A glutamate at the end of a run of acidic residues is the landmark of this site on nucleoredoxin-like protein 2 from Centruroides. Beside that charged stretch lies a less polar surface built from prolines, glycines and hydrophobic side chains. All structures and outcomes here come from a structural model, so they are plausible predictions that no experiment has checked.

Target sequence: MNIISGSLVKRDKSQIQVNDALADAEIIGFYFSAHWCGPCRGFTPLLVSAYEEMKKLNYKFEVVFVSFDENEESLFDYMKESHGDWYALPYGSTDTEKLKKQFNIEGIPTLIILKKDGTLVNDDGVDDIEAKGAEAYKDWIK

Starting minibinder, 89 residues: MRELERELLRVKRILEREYGGDPEARKLVVISGRVAEQARLLVELGQEGDDDAWDYIVRRARNIARKAAKFNPRLARELAEVARRFVRQ

This is the structural model for those sequences.
Amino acid sequence: MNIISGSLVKRDKSQIQVNDALADAEIIGFYFSAHWCGPCRGFTPLLVSAYEEMKKLNYKFEVVFVSFDENEESLFDYMKESHGDWYALPYGSTDTEKLKKQFNIEGIPTLIILKKDGTLVNDDGVDDIEAKGAEAYKDWIK
Amino acid sequence: MRELERELLRVKRILEREYGGDPEARKLVVISGRVAEQARLLVELGQEGDDDAWDYIVRRARNIARKAAKFNPRLARELAEVARRFVRQ
């Protein structure tokens, strides 16, 4: 995955290099979201449920949270309160603004679905998850 | 917001009845129902002052209209017109 570089963080604040974190992923979801965002708090549990079911099915889906939060504390509070055991861009990463521009992010929650080579599969992954849950993976990998 | 709910349910029913064999239409059927429910709950829970939730529902309704156009352009235009009335400045 060449769209982002450097390190990612987990909800326990541990760091891992992007290439190591995403090494086994076939499908990557960039989840644009924030703790202050009511609709995001409503959607996150659905994404967690789908993510966990995909793990049980051995689907190679990974999530990278791209935070719109106003500070690092809110980013981690949100992850600890309601996120799955996935990754985030570090607070203040320059990749955050690059991704917002590249995918024309106009509002949150937004879930951008890519193949591991960076090919855009679907820019409305929220709808996919809400309509199909874990079965959305089958559409994405085709 | 109740008018938007009603139009989303109308879109759901028509797409299901006339295009229910098409996988993309089935997705729109499900999403139209969910967004209609979000619109209903926004009113029932007294949350119409939550601008983020309001704008999100309107954005999703407009996206549904855009995607519905390949199945039924008139239905899509009607949904888009209703949704536009709820866009805030």

On the binder's helix 2, Lys27, Val30, Ile31 and Arg34 meet the target's Asp127, Asp128, Ala131 and that glutamate, Glu130. On helix 3, Tyr56 and Arg59 reach the area around target Pro109, while Arg60 and Lys67 form salt bridges with the acidic stretch.

## Mutant 1: Ile31Ala/Gln38Met

With Ile31Ala/Gln38Met, computed binding goes down sharply from the start. Ile31 rests against target Asp127, Glu130 and Ala131, whereas Gln38 only grazes Glu130. The mutant cannot be placed reliably on the target. Shrinking isoleucine to alanine plausibly removes useful packing, though the methionine may contribute too.

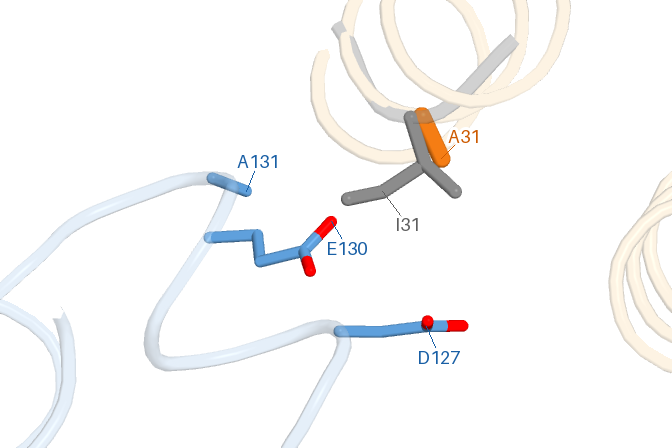
Ile31Ala laid onto the earlier pose, with the old side chain gray, the new one orange, and target Asp127, Glu130 and Ala131 blue. Dashes in these pictures mark polar contacts in a single prediction; the text counts only contacts that most of the models share.

## Mutant 2: Gln38Ser/Arg59Lys

Gln38Ser/Arg59Lys ranks far lower than the starting design. Arg59 lies against target Gly107 and hydrogen bonds to the backbone of Pro109, an arrangement lysine may not reproduce, and serine has less reach toward target Glu130 than glutamine. No dependable pose emerges, so the cause stays open.

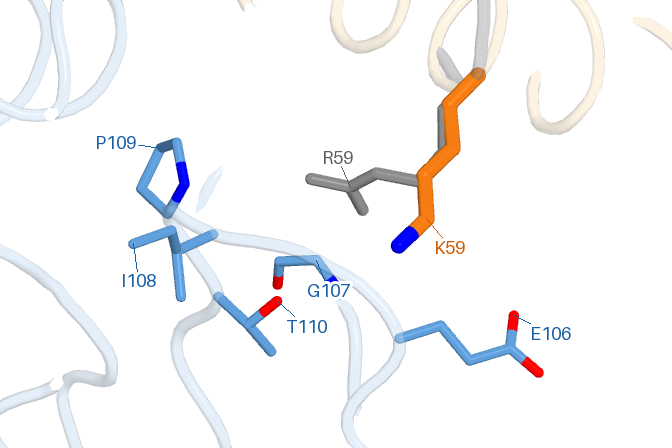
Arg59Lys laid onto the earlier pose, beside target Glu106 through Thr110.

## Mutant 3: Arg34Lys/Arg59Ser

Arg34Lys/Arg59Ser leaves computed binding about level, and the starting design is kept. Arg34's hydrogen bond to the target's Glu130 backbone gives way to Lys34 touching Ala131, and Ser59 meets target Pro39 instead of Gly107 and Pro109.

The binder also shifts. Tyr56 leaves target Pro109, but Gln38 gains a hydrogen bond to target Glu130 and Asp52 a salt bridge to target Arg41. These gains may offset the losses.

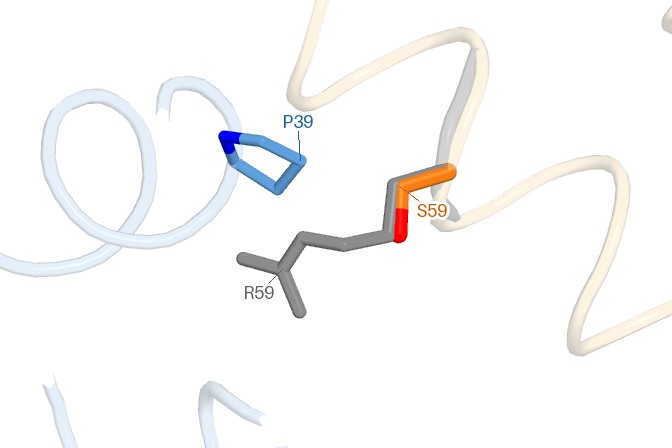
Arg59Ser near target Pro39, with the old binder laid onto the new pose.

## Mutant 4: Ala25Gly/Arg59Trp

Ala25Gly/Arg59Trp is predicted to bind better, and both mutations carry forward in the best design so far. Trp59 trades arginine's backbone hydrogen bond for packing against target Pro39, Pro109 and Val126. A broad indole suits proline rings and valine methyl groups, making it the likelier source of the gain. Position 25 has no lasting target contact either way, though its effect isn't isolated.

Elsewhere, binder Arg34 and Asp52 pick up target Ala131 and Arg41 respectively, and Gln38 hydrogen bonds to Glu130. Binder Tyr56 leaves Pro109, and Arg60 loses its salt bridge with Glu130.

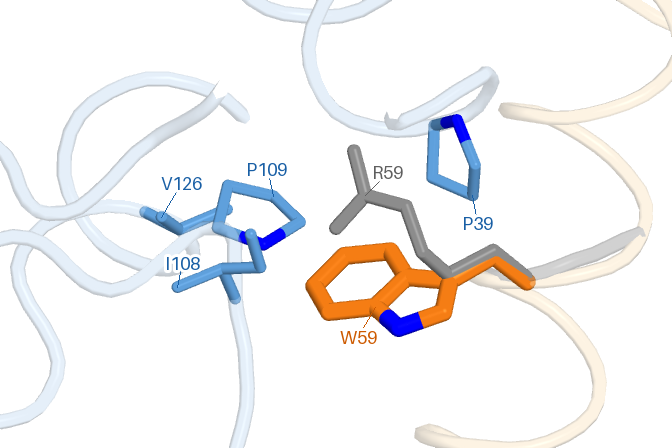
Arg59Trp among target Pro39, Ile108, Pro109 and Val126, with the old binder laid onto the new pose.

## Mutant 5: Tyr56Thr/Asn63Lys

The calculation disfavors Tyr56Thr/Asn63Lys. In the best design so far, Tyr56 covers target Gly42, Phe43 and Leu46 and hydrogen bonds to Glu130, whereas the small threonine reaches only Pro39. Asn63 merely brushes target Asp127, while Lys63 forms salt bridges with Asp124 and Asp127.

Binder Arg60 also regains Glu130, but Lys27 and Arg34 lose packing. The added charge pairs apparently cannot repay the lost fit.

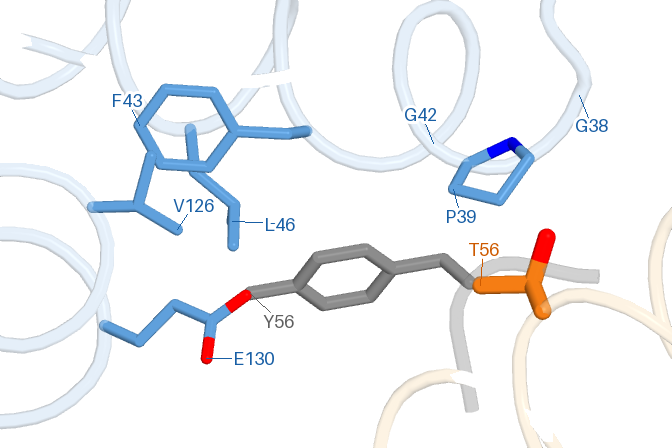
Tyr56Thr with nearby target residues, including Pro39, Gly42, Phe43, Leu46 and Glu130.

## Mutant 6: Tyr19Ala/Glu81Arg

Tyr19Ala/Glu81Arg ranks higher and becomes the best design so far, on top of Ala25Gly/Arg59Trp. The positions sit on helices 1 and 4, and neither holds a target contact before or after, so contacts don't explain the gain. A more positive binder might suit the acidic site, but that is a guess.

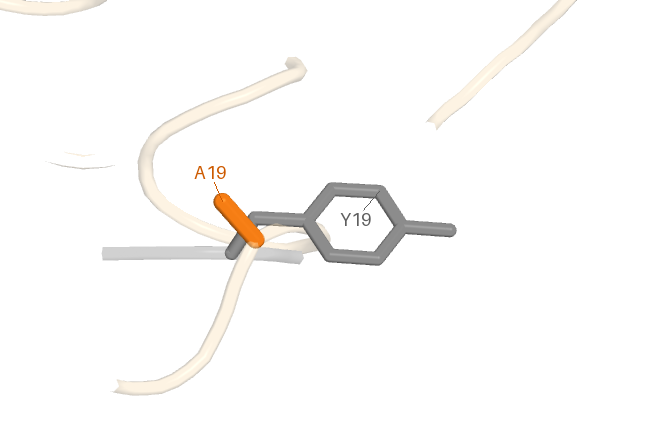
Tyr19Ala, with no target residue close enough to draw.

## Mutant 7: Trp59Arg/Ala61Ser

Trp59Arg/Ala61Ser is predicted to bind much worse. Arg59 returns to target Gly107 and the Pro109 backbone, giving up tryptophan's packing on Pro39, Pro109 and Val126. Position 61 stays out of the interface.

Binder Tyr56 and Arg60 recover their starting contacts, but Ile31 and Val35 come off target Glu130, and Arg34 comes off Ala131. Together with mutant 4, this supports the idea that tryptophan anchors the better pose.

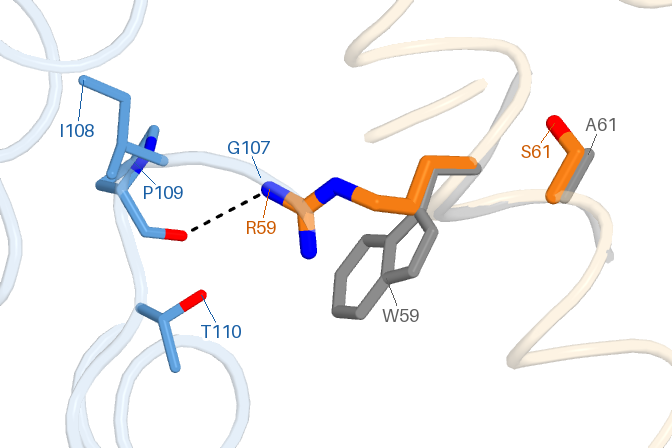
Trp59Arg/Ala61Ser with target Gly107 through Thr110, the old binder laid onto the new pose.

## Mutant 8: Arg34Trp/Lys67Asn

For Arg34Trp/Lys67Asn, computed binding goes down steeply. Trp34 leans on target Leu46 and Glu130 but lacks arginine's backbone hydrogen bond and its contact with Ala131. The short, neutral Asn67 loses lysine's salt bridges to target Asp124 and Asp127.

Binder Ile31 and Val35 also lose packing, although Arg60 gains a salt bridge to Glu130. Either mutation could account for the drop.

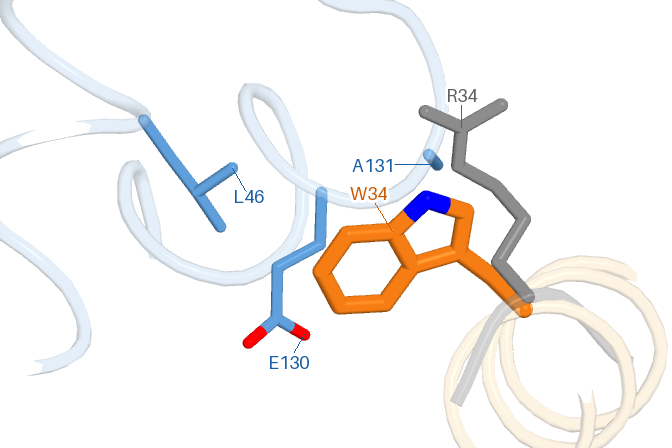
Arg34Trp beside target Leu46, Glu130 and Ala131.

## Mutant 9: Val30Ile/Lys67Glu

Val30Ile/Lys67Glu is strongly disfavored by the calculation. Ile30 touches target Ala131 just as valine does. Glu67, however, puts a negative charge beside target Asp124 and Asp127, where lysine supplies a positive one. Turning attraction into repulsion is the most likely explanation.

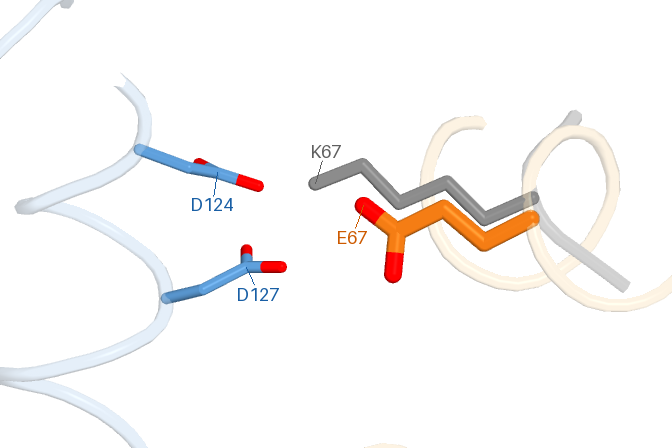
Lys67Glu next to target Asp124 and Asp127.

## Mutant 10: Val30Asp/Trp59His

Val30Asp/Trp59His ranks far below the best design so far. His59 still meets target Pro39 and Pro109, but its smaller ring misses Val126. Asp30 keeps little of valine's contact with target Ala131 and brings a carboxylate toward an acidic surface. Both changes plausibly hurt, despite new packing between binder Tyr56 and target Glu130.

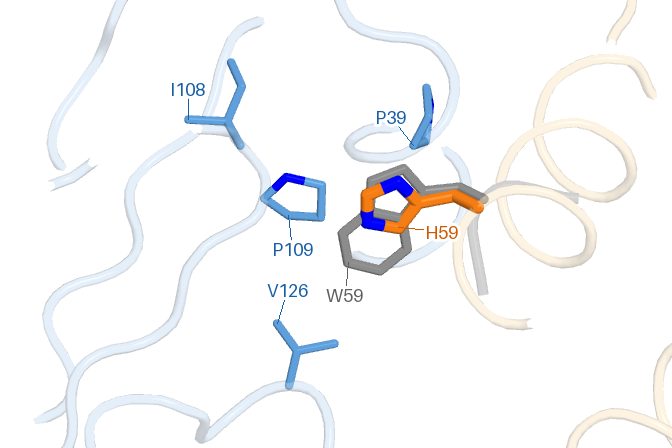
Trp59His among target Pro39, Ile108, Pro109 and Val126.

## Mutant 11: Gln38Leu/Trp59Arg

Gln38Leu/Trp59Arg sends computed binding far down, and the model settles on no trustworthy pose. Leucine cannot make glutamine's hydrogen bond to target Glu130, and arginine removes the indole from target Pro39, Pro109 and Val126. Trp59Arg also appears in mutant 7, so the leucine need not be the main problem.

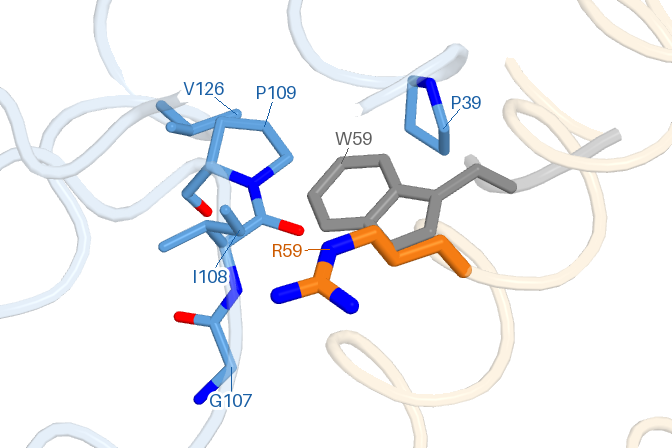
Trp59Arg with target Pro39, Gly107, Ile108, Pro109 and Val126.

## Mutant 12: Arg34Tyr/Trp59Leu

With Arg34Tyr/Trp59Leu, the design is predicted to bind far worse. Its placement is too uncertain to read new contacts. Tyrosine removes a positive side chain that hydrogen bonds to the target's Glu130 backbone. Leucine is hydrophobic but may be too small to span target Pro39, Pro109 and Val126 as tryptophan does.

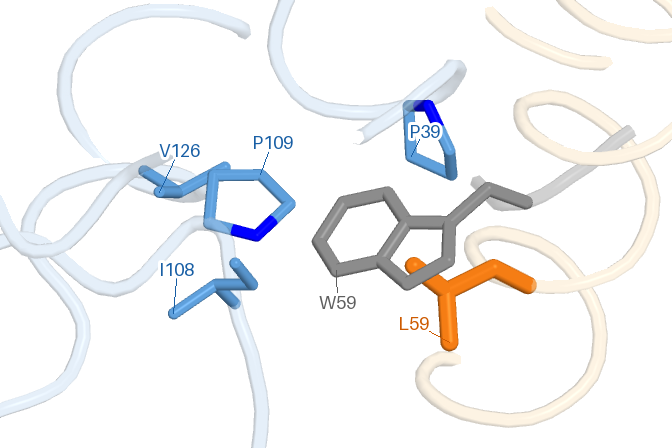
Trp59Leu beside target Pro39, Ile108, Pro109 and Val126.

## Mutant 13: Ile31Phe/Asp55Leu

Ile31Phe/Asp55Leu ranks much lower. Leu55 lies against target Gly38 and Pro39, as aspartate does, but Phe31 retains only target Asp127, losing Glu130 and Ala131.

Binder Tyr56 gains Pro39, while helix 2 loses Lys27's salt bridge to Asp128, Val30's contact with Ala131 and Arg34's hydrogen bond to the Glu130 backbone. This suggests that the bulky ring pries the helix away from the target.

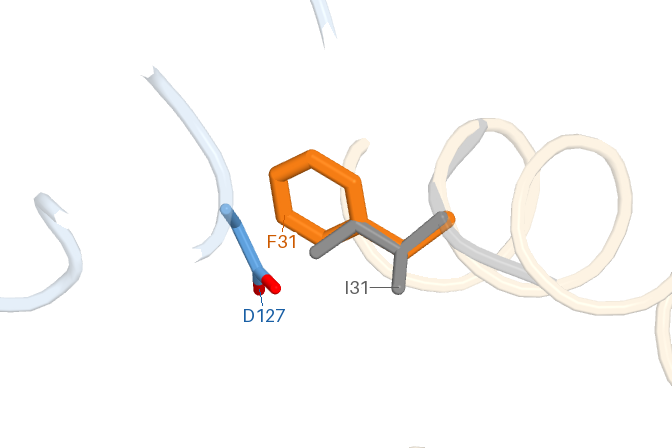
Ile31Phe near target Asp127, with the old binder laid onto the new pose.

## Mutant 14: Arg34Trp/Val35Thr

Arg34Trp/Val35Thr is heavily disfavored by the calculation. Trp34 sits against target Leu46 instead of Glu130 and Ala131, and the more polar Thr35 loses valine's packing on Glu130. Binder Gln38 drops its hydrogen bond to that glutamate as well.

Letting go of Glu130 seems to outweigh the new contacts from binder Tyr56 to target Pro39 and from Asn63 to Asp127.

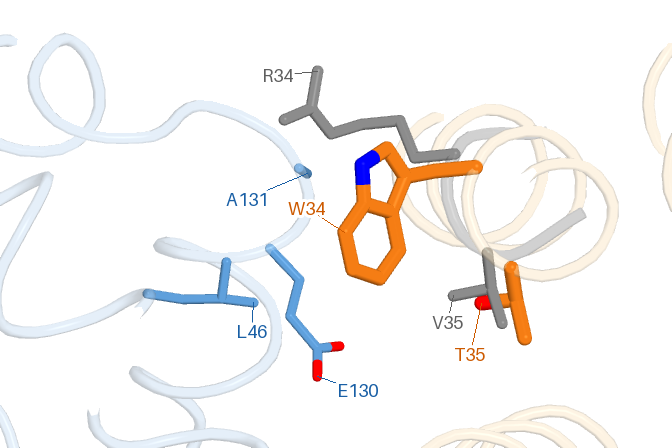
Arg34Trp/Val35Thr with target Leu46, Glu130 and Ala131.

## Mutant 15: Ile31Val/Arg74Glu

After Ile31Val/Arg74Glu, computed binding goes down a long way. Val31 keeps target Glu130 and Ala131 but no longer reaches Asp127, while binder Arg60 gains contact with target Val126. Position 74, on helix 4, makes no persistent contact in either form.

Such modest changes hardly explain so large a drop. The charge reversal may act at a distance or through the binder's own fold.

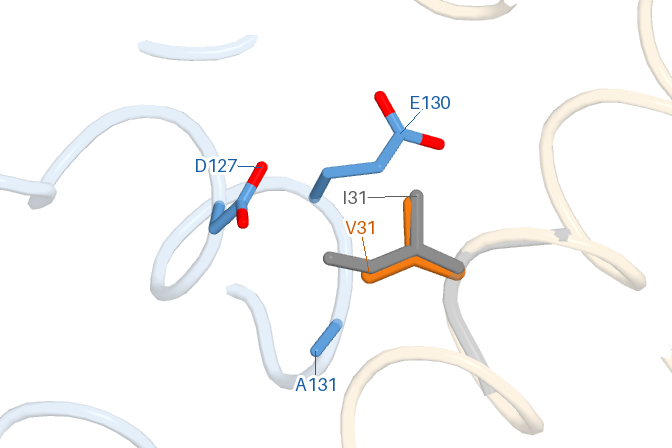
Ile31Val against target Asp127, Glu130 and Ala131.

## Mutant 16: Gly25Ala/Val30Asp

Gly25Ala/Val30Asp is predicted to bind much worse. Position 25 remains away from the interface, while Asp30 loses valine's contact with target Ala131. As in mutant 10, an acid looks poorly suited to a methyl group among acidic neighbors, although restoring Ala25 may also matter.

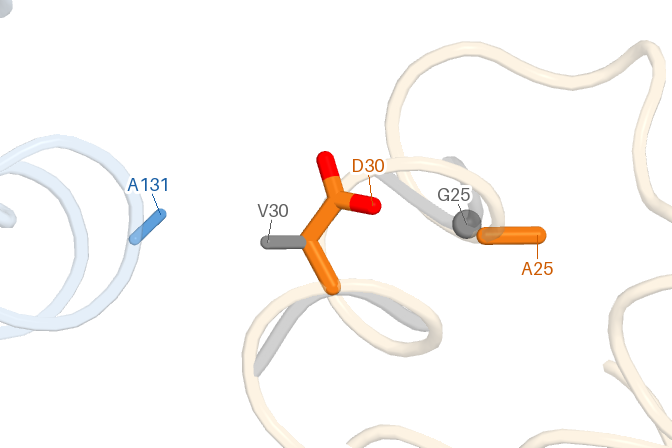
Gly25Ala/Val30Asp with target Ala131.

## The resulting design

The overall best is mutant 6, which carries Tyr19Ala/Ala25Gly/Arg59Trp/Glu81Arg. It is predicted to bind far better than the start, with a confidently modelled interface.

Final sequence: MRELERELLRVKRILEREAGGDPEGRKLVVISGRVAEQARLLVELGQEGDDDAWDYIVWRARNIARKAAKFNPRLARELARVARRFVRQ

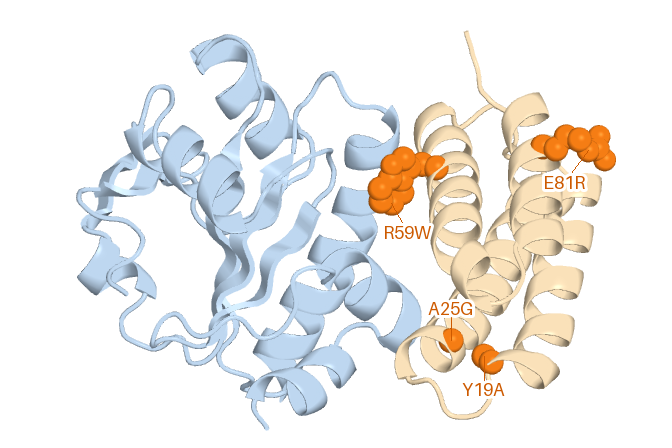
The whole final complex, with the target pale blue, the binder pale orange and side chains that differ from the start as orange spheres.

## What this target wants

The predictions favor aromatic side chains on the target's less polar surface: Trp59 across Pro39, Pro109 and Val126, and Tyr56 over Gly42, Phe43 and Leu46 with a hydrogen bond to Glu130. Nearby, binder Asp55 rests on target Gly38 and Pro39, and Asp52 pairs with target Arg41.

Along the acidic stretch, they favor positive charges around snug aliphatic packing. Binder Lys27 pairs with Asp128, Arg60 with Asp127, and Lys67 with Asp124 and Asp127. Binder Val30, Ile31 and Val35 fit around target Glu130 and Ala131, while Arg34 and Gln38 hydrogen bond to Glu130.

Because the mutations come in pairs, single-position rules remain inferences. With that caveat, the predictions argue against acids at binder positions 30 and 67, aromatic rings at 31 and 34, shrinking Ile31 or Tyr56, and replacing Trp59.